Editing a nanobody against GlpE

The target is the thiosulfate sulfurtransferase GlpE: MTQHQPLLTPATDAGDRVAAGAFLVDDRSAGGRASAGAIPGATVTDREDLDAIFGSVAAPAVSLDTPIVVVCGSERGSGPVAEALAARGYTNVSHVEGGFPAWRDAGLPAEPGADAEGEPASSGPHEPVRQRA

The starting nanobody, numbered sequentially along its chain, is: EVQLVESGGGLVQPGRSLTLSCAASGFTIRIYTSGWYRQAPGKQRELVAAIRGNLINYADSVKGRFTISRDNAKNSIYLQMNSLRPEDTALYYCAISKNLGGIATDPEDYDYWGQGTQVTVSS

This is the structural model for those sequences.
Amino acid sequence: MTQHQPLLTPATDAGDRVAAGAFLVDDRSAGGRASAGAIPGATVTDREDLDAIFGSVAAPAVSLDTPIVVVCGSERGSGPVAEALAARGYTNVSHVEGGFPAWRDAGLPAEPGADAEGEPASSGPHEPVRQRA
Amino acid sequence: EVQLVESGGGLVQPGRSLTLSCAASGFTIRIYTSGWYRQAPGKQRELVAAIRGNLINYADSVKGRFTISRDNAKNSIYLQMNSLRPEDTALYYCAISKNLGGIATDPEDYDYWGQGTQVTVSS
Repeated sequence: MTQHQPLLTPATDAGDRVAAGAFLVDDRSAGGRASAGAIPGATVTDREDLDAIFGSVAAPAVSLDTPIVVVCGSERGSGPVAEALAARGYTNVSHVEGGFPAWRDAGLPAEPGADAEGEPASSGPHEPVRQRA
Repeated sequence: EVQLVESGGGLVQPGRSLTLSCAASGFTIRIYTSGWYRQAPGKQRELVAAIRGNLINYADSVKGRFTISRDNAKNSIYLQMNSLRPEDTALYYCAISKNLGGIATDPEDYDYWGQGTQVTVSS
């Protein structure tokens, strides 16, 4: 019945949570990631696919106290996924104020997107997100 | 051009200690999972320890004896191995997973691997 309210944080706080071990979810569409840039290593999912990653409510695949950070194009997109995770019993869910643009502007890991043609430097030679499911 | 270079292996007597080091270059390890795996002859590669931020996981066989740590300023991972036993004899690998979905424990989730350093524990 009682669930924890997701926390909306600045991107720098989200970066610190991820550096401390938080589970990073990117719920942008494939087009959004291609155009604005992917986050290397983030788990890509959306509200309808959460069971594939997090398991069912009765059999969670991720411990319920695991910190989870959700990134979308903005908090409008990440909010529903953050709330869906909280409804499943996850007690430490946050999402990023300003979304992926704020994440990128804070200097956090991001691949160049198609829209970044004037910025040739890469933050690292990473493979795209690897599919394990 | 990511490279992981292990060092610190050697031949030691049972009950002694070794510290393994892994220097990463071409990749900043701070937010990702770093792991130590080992493989004895005729055995499958097995997790020894993994670290990601504040998350740490140890194999049951090494709990209380081994300690994983990292130094972000040196971009390096360490394994302190105390109270070594003959069954700890193996080739020890450093590995990095790019998966940010939790602490990686399955070797299939690891993207970069070192060449390994040999630890031999015998009289």

All structures and binding effects here are computed rather than measured.

The first design makes the edit Gly102→Phe in the binder's CDR3 loop, where the glycine grazes the target's Phe23. Is the binder predicted to hold on any differently?

Result: Yes, it is predicted to lose much of its hold. No reliable binding pose emerges, perhaps because a rigid aromatic ring is hard to fit here.

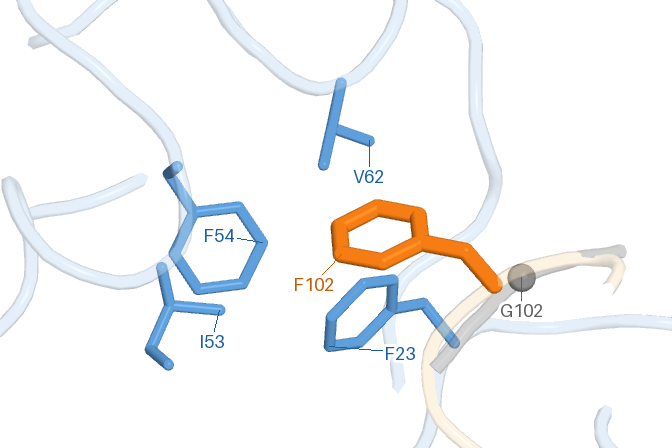
Gly102→Phe overlaid on the earlier pose, with the old residue gray, the new one orange and the target's Phe23, Ile53, Phe54 and Val62 blue. Only one of the repeated predictions is pictured each time, with dashes for its possible hydrogen bonds; the text goes by what most predictions agree on, which may be fewer bonds.

Next come Arg30→Lys in CDR1, Gly53→Thr in CDR2 and Asn99→Pro in CDR3. The arginine rests on the target's Ala19, the glycine skims its Ala19 through Gly21, and the asparagine brushes its Gly41. Gain, loss or wash?

Result: A large predicted loss, with no dependable pose. Threonine may crowd a close approach, or proline may distort CDR3, but the effects cannot be separated.

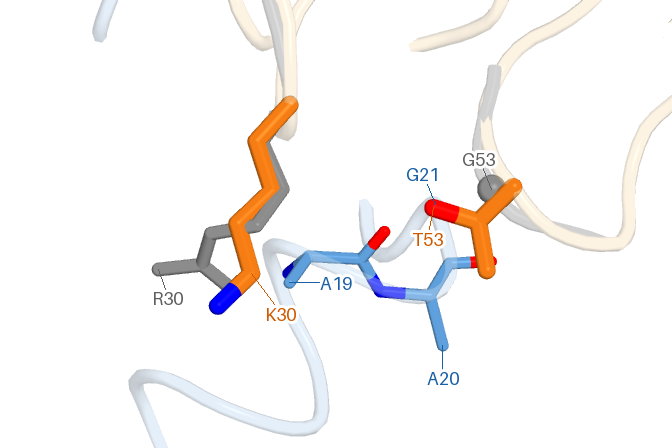
Arg30→Lys and Gly53→Thr overlaid on the earlier pose, near the target's Ala19, Ala20 and Gly21.

This design combines Arg30→Ser, Asn54→Gln and Glu108→Ser. The arginine sits against the target's Ala19, the CDR2 asparagine shares a backbone hydrogen bond with its Ala20, and the CDR3 glutamate has no lasting contact. Which should bind more strongly, this or the start?

Result: The start is predicted to bind more strongly. The variant's placement is uncertain, though shortening residue 30 plausibly sacrifices some packing.

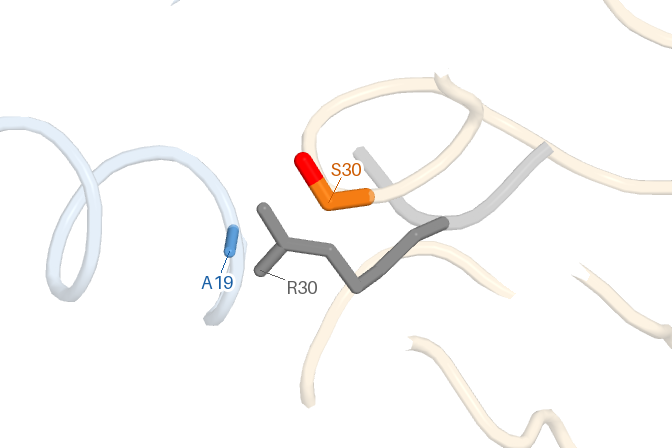
Arg30→Ser beside the target's Ala19.

What's the verdict on Tyr32→Ser, Leu100→Ile and Gly102→Leu? The CDR1 tyrosine hydrogen-bonds to the target's Pro40 backbone. The CDR3 leucine nestles against the target's Val18, Leu24 and Gly41, pairing its backbone with those of Leu24 and Gly41, while the binder's Gly102 skims the target's Phe23.

Result: Unfavourable, with far weaker predicted binding and no trustworthy pose. Isoleucine branches next to the backbone and might disturb that pairing, although either other edit could contribute.

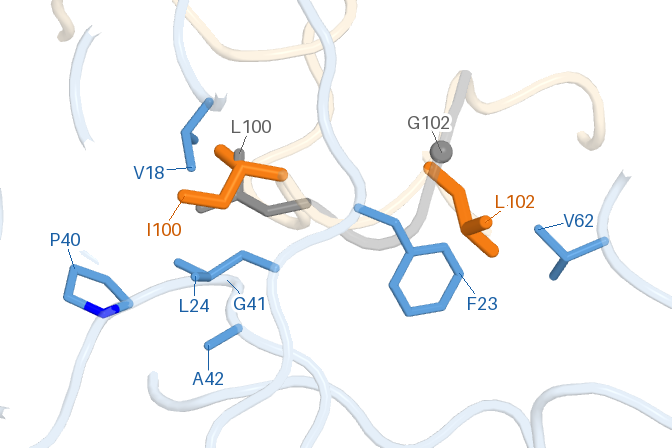
Leu100→Ile and Gly102→Leu overlaid on the earlier pose, near the target's Val18, Phe23, Leu24 and Gly41.

Now take Ile31→Met, Asn57→Tyr and Glu108→Ser. The CDR1 isoleucine lies against the target's Val18, Ala19 and Pro109, while the CDR2 asparagine and CDR3 glutamate make no stable contact. Does the modelled hold change?

Result: Yes, it is predicted to hold far better, and all three edits carry forward. Met31 keeps the old contacts and also reaches the target's Gly15, whereas Tyr57 and Ser108 find no steady partner. A longer, flexible side chain may follow this nonpolar patch more closely, but methionine cannot be given sole credit.

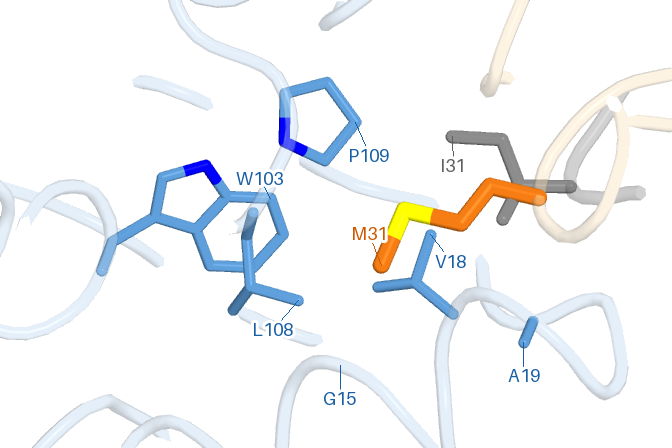
Ile31→Met among the target's Gly15, Val18, Ala19 and Pro109.

In the best design so far, Arg30 forms a salt bridge with the target's Asp16 and leans on its Ala19. The binder's Met31 covers the nonpolar patch, and its Tyr32 now only grazes the target's Pro40 and Pro109. Are Arg30→Lys, Met31→Ile and Tyr32→Phe a gain, a loss or a wash?

Result: A large computed loss. Lys30 keeps the target's Ala19 but lacks the salt bridge, Ile31 meets only the target's Val18 and Ala19, and Phe32 has no lasting contact. The thinner CDR1 interface probably explains the drop.

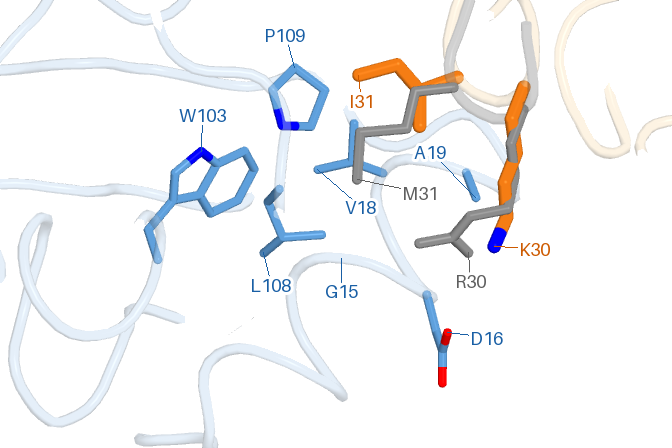
Met31→Ile and Arg30→Lys near the target's Gly15, Asp16, Val18 and Ala19.

Leu55→Thr changes a CDR2 residue that lies over the target's Gly21. Which is expected to bind more strongly, this or the best design so far?

Result: The best design so far, by a wide predicted margin. Thr55 makes no steady contact. Glycine leaves the target's backbone exposed, and the shorter, more polar threonine seems unable to cover it as leucine does.

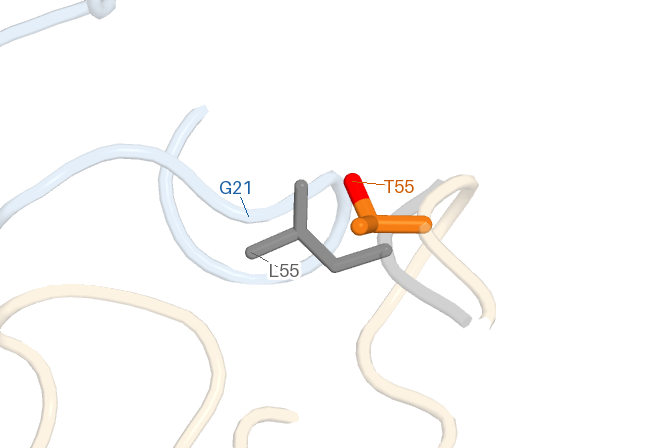
Leu55→Thr beside the target's Gly21.

What's the verdict on Arg52→Trp, Leu55→Ser and Leu100→Trp? The CDR2 arginine hydrogen-bonds to the target's backbone at Val18, Gly21 and Ala22. It and Leu55 both press on the target's Gly21, while Leu100 sits among the target's Val18, Leu24 and Gly41.

Result: Strongly unfavourable in the prediction, with no clear pose. Tryptophan cannot reproduce arginine's fan of hydrogen bonds and may be too bulky at 100, while serine probably gives up packing.

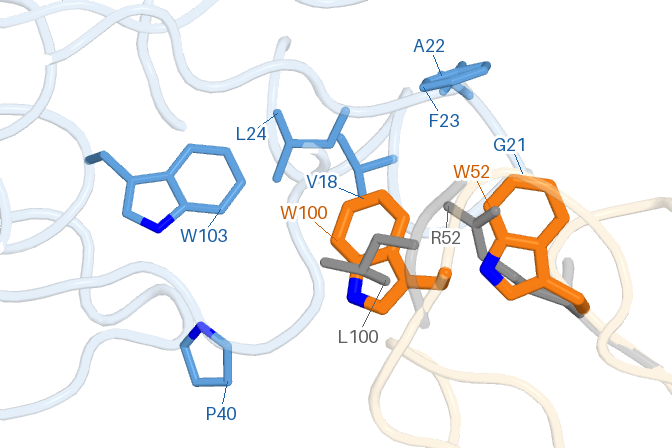
Leu100→Trp and Arg52→Trp overlaid on the earlier pose, near the target's Val18, Gly21, Ala22 and Leu24.

Another design carries Arg30→Ile, Met31→Ile and Asp109→Glu. The arginine engages the target's Asp16 and Ala19, the methionine spans the nonpolar patch, and the CDR3 aspartate has no stable partner. Should the binder hold on any differently?

Result: Yes, its predicted hold is far weaker. There is no reliable pose to inspect, but isoleucine cannot form a salt bridge at 30 and probably reaches less surface at 31.

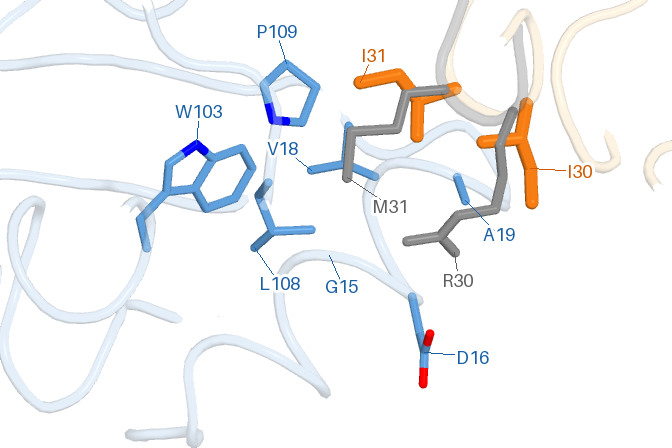
Met31→Ile and Arg30→Ile near the target's Gly15, Asp16, Ala19 and Pro109.

Gain, loss or wash for Gly53→Glu, Leu55→Ile and Leu100→Phe? The glycine passes close to the target's Ala19 through Gly21, Leu55 covers that same Gly21, and Leu100 fits against the target's Val18, Leu24 and Gly41.

Result: A large predicted loss, leaving the binder without a convincing placement. Added bulk at 53 or 100 could crowd the interface, though no single cause is isolated.

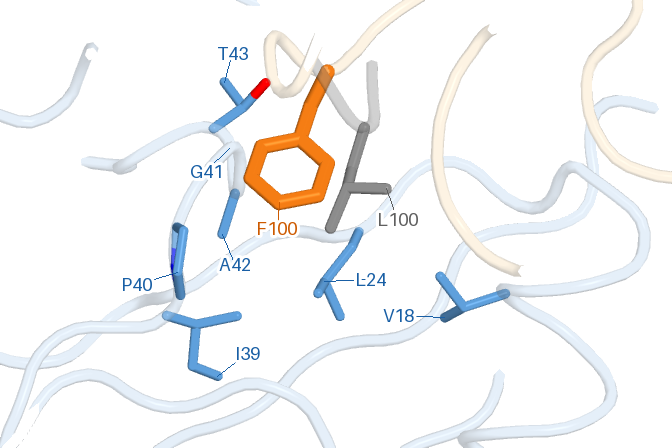
Leu100→Phe overlaid on the earlier pose, near the target's Val18, Leu24 and Gly41.

Arg52→Lys keeps the positive charge on the residue that bonds to the target's backbone at Val18, Gly21 and Ala22. How does it rank against the best design so far?

Result: The arginine version is predicted to bind more strongly. Lys52 still rests on the target's Gly21 but hydrogen-bonds only to its Ala22, and the binder's Leu100 loses contact with the target's Val18. Charge alone seems insufficient, likely because arginine's broad guanidinium group can reach backbone oxygens that lysine's amine cannot span.

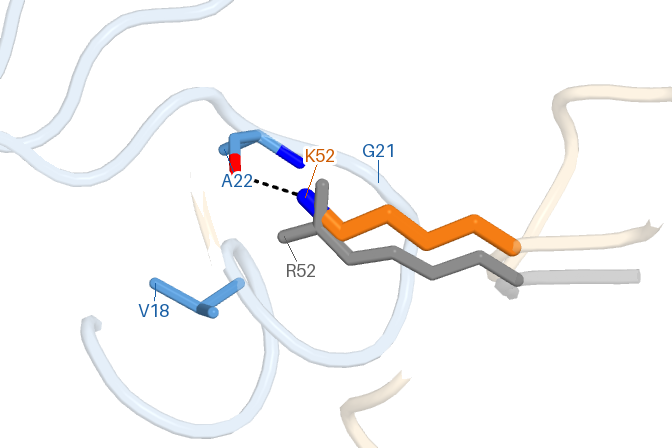
Arg52→Lys beside the target's Val18, Gly21 and Ala22.

What's the verdict on Tyr32→Arg, which replaces a CDR1 ring that only brushes the target's Pro40 and Pro109?

Result: Favourable: predicted binding improves, and the edit is kept. Arg32 hydrogen-bonds to the target's Pro40 backbone, as tyrosine does in the starting design. A long, flexible donor probably reaches that carbonyl more easily in the current complex.

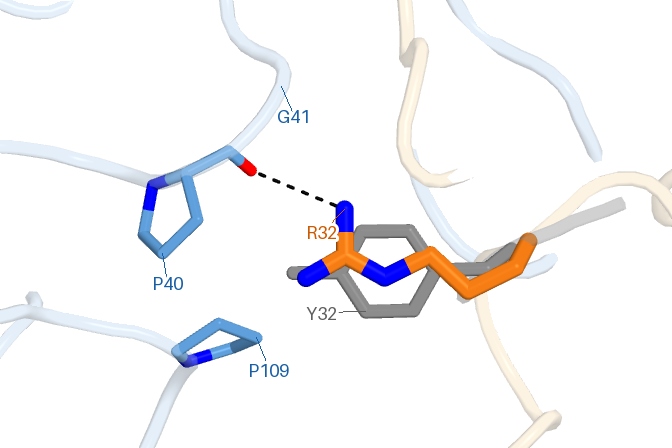
Tyr32→Arg near the target's Pro40, Gly41 and Pro109.

Gly102→Gln adds a polar side chain where CDR3 lightly touches the target's Phe23. Does the computed hold change?

Result: Yes, the binder is predicted to lose hold, so glycine stays. Gln102 only grazes the target's Ala61 and Val62, although the binder's Met31 gains packing against the target's Trp103. These contacts do not clearly explain the decline.

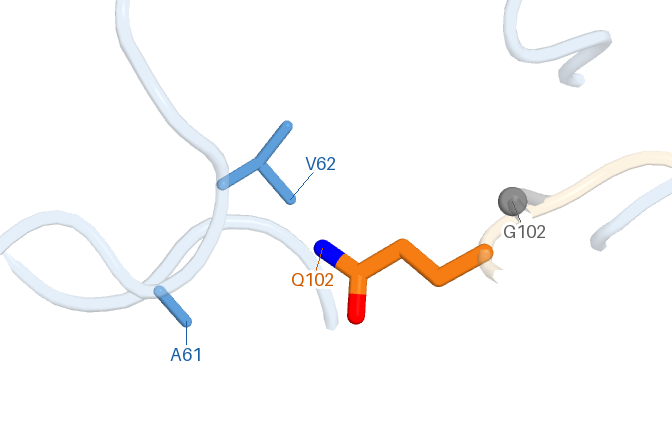
Gly102→Gln beside the target's Ala61 and Val62.

Lys98→Met, Gly102→Gln and Asp106→Ser all fall in CDR3. The lysine skims the target's Pro40 and Gly41, the glycine skims its Phe23, and the aspartate makes no lasting contact. Gain, loss or wash?

Result: A predicted gain, and all three edits join the best design so far. Gln102 now settles against the target's Phe23, Met98 keeps lysine's light contacts, and Ser106 has no steady partner. Since glutamine alone is a predicted loss, one or both companion edits seem to matter, perhaps by changing how the loop sits.

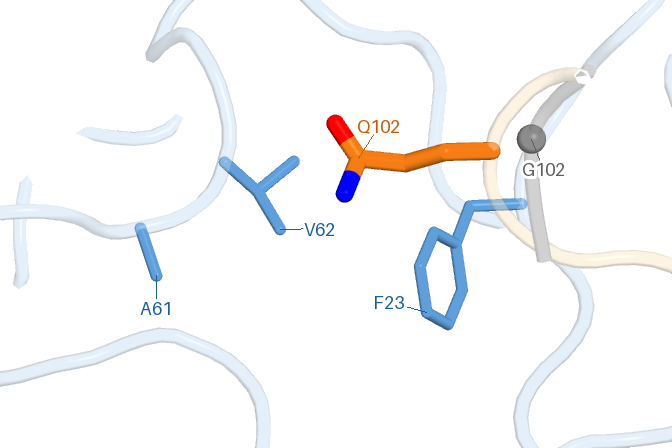
Gly102→Gln with the target's Phe23, Ala61 and Val62.

Consider Arg30→Met, Gly53→His and Leu100→Thr. The arginine pairs with the target's Asp16, the glycine skirts its Ala19 through Gly21, and the leucine lodges against its Val18, Leu24 and Gly41. Which should bind more strongly, this or the best design so far?

Result: The best design so far is predicted to be much stronger. The variant has no dependable pose, and a lost charge, crowding at 53 and less nonpolar surface at 100 could each contribute.

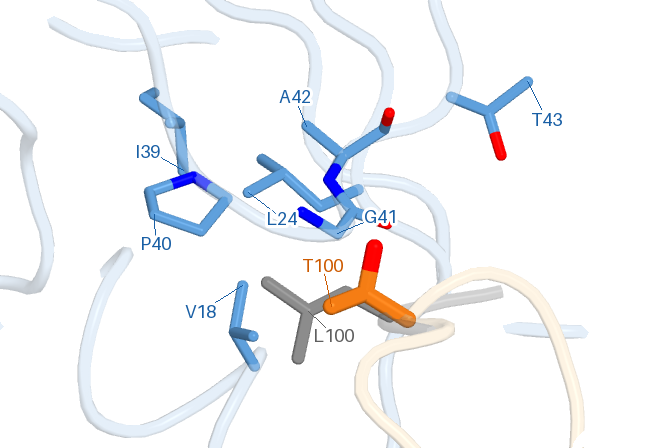
Leu100→Thr overlaid on the earlier pose, near the target's Val18, Leu24 and Gly41.

What's the verdict on Asn54→Ser, Leu55→Arg and Leu100→Phe? The asparagine's backbone bonds to the target's Ala20, Leu55 caps the target's Gly21, and Leu100 both packs and pairs backbones with the target's Leu24 and Gly41.

Result: Unfavourable, with much weaker computed binding and an unresolved pose. A charge at 55 or a ring at 100 may fit poorly where leucine sits snugly.

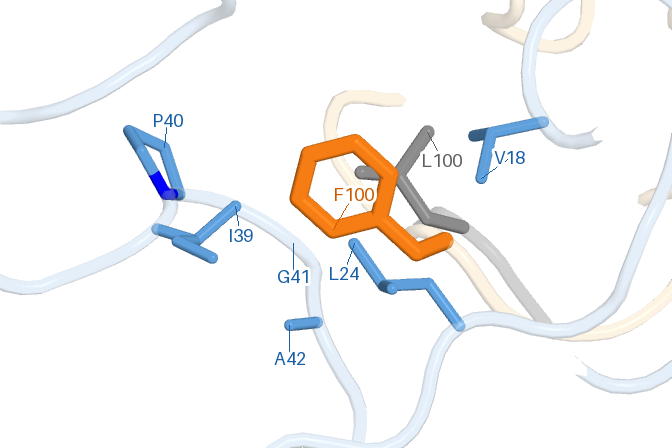
Leu100→Phe overlaid on the earlier pose, with the target's Leu24, Ile39, Pro40 and Gly41.

Met31→Val, Arg32→Gln and Leu100→Phe replace, respectively, the side chain on the nonpolar patch, the donor to the target's Pro40, and the leucine beside the target's Leu24 and Gly41. Is the hold expected to change?

Result: Yes, it is predicted to weaken greatly, and the binder cannot be placed reliably. Both CDR1 side chains lose reach. Phe100 is again a suspect, though it never appears as a lone edit.

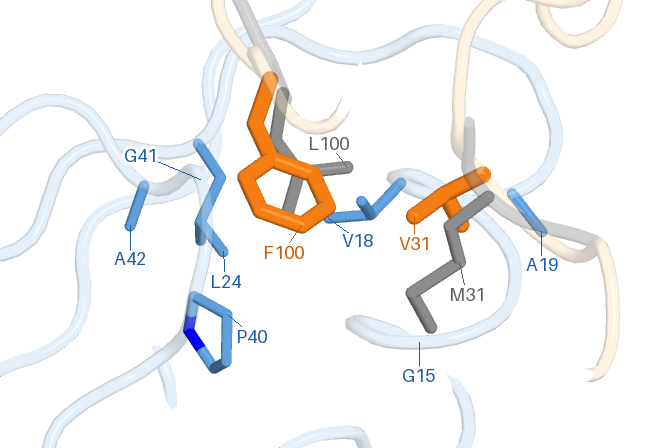
Leu100→Phe and Met31→Val overlaid on the earlier pose, near the target's Gly15, Val18, Leu24 and Gly41.

Gain, loss or wash for Met31→Ile, Arg32→Phe and Gln102→Gly? The methionine touches the target's Gly15, Val18, Ala19 and Pro109, the arginine bonds to its Pro40, and the glutamine lies on its Phe23.

Result: A large predicted loss. Ile31 misses the target's Gly15, Phe32 trades the hydrogen bond for packing against the target's Pro109, and Gly102 has no stable contact. The binder's Met98 now leans on the target's Pro40, apparently too little to compensate.

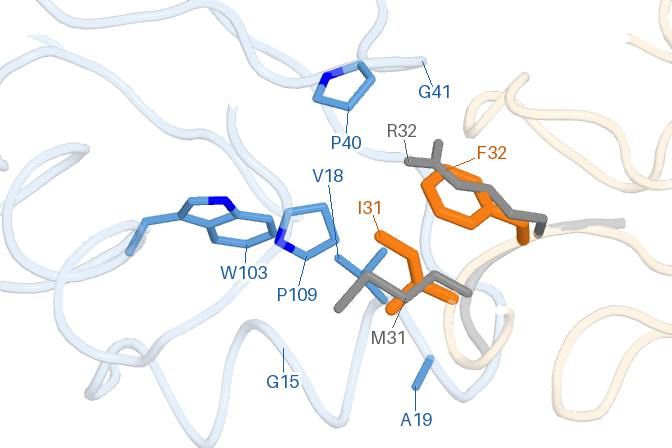
Met31→Ile and Arg32→Phe near the target's Gly15, Val18, Pro40 and Pro109.

The best design overall carries Ile31→Met, Tyr32→Arg, Asn57→Tyr, Lys98→Met, Gly102→Gln, Asp106→Ser and Glu108→Ser. It is predicted to bind far better than the start, with a confidently modelled interface.

Its sequence is: EVQLVESGGGLVQPGRSLTLSCAASGFTIRMRTSGWYRQAPGKQRELVAAIRGNLIYYADSVKGRFTISRDNAKNSIYLQMNSLRPEDTALYYCAISMNLGQIATSPSDYDYWGQGTQVTVSS

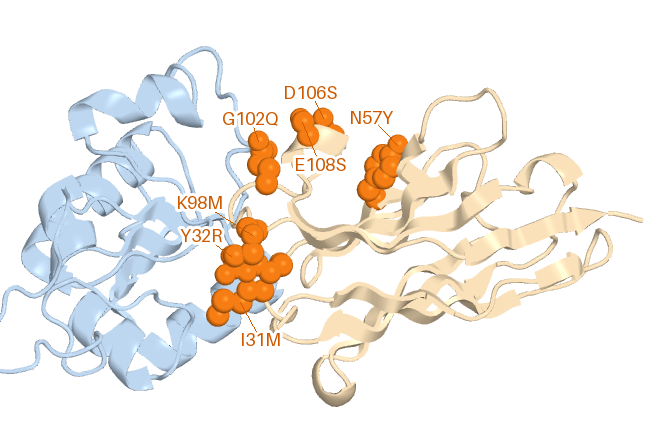
The final complex, with the target pale blue, the binder pale orange and side chains that differ from the start as orange spheres.

The predictions favour a binder that offers hydrogen bonds to GlpE's exposed backbone and covers the nonpolar surface nearby. In CDR1, that means Arg30 for the target's Asp16, a flexible, nonpolar Met31 across the target's Gly15, Val18, Ala19 and Pro109, and a long donor, Arg32, for the target's Pro40. In CDR2, Arg52 and the backbone of Asn54 bond to the stretch from the target's Val18 to Ala22, while Leu55 covers its Gly21. In CDR3, Leu100 combines packing with backbone pairing at the target's Leu24 and Gly41. Gln102 lies on the target's Phe23, but is favoured only in the company of Met98 and Ser106.

Single edits argue against lysine at binder position 52, threonine at 55 and phenylalanine at 102. The predictions also disfavour replacing the binder's Arg30, Gly53 or Leu100, or putting isoleucine or valine at 31, though that evidence comes from combined edits and is less certain.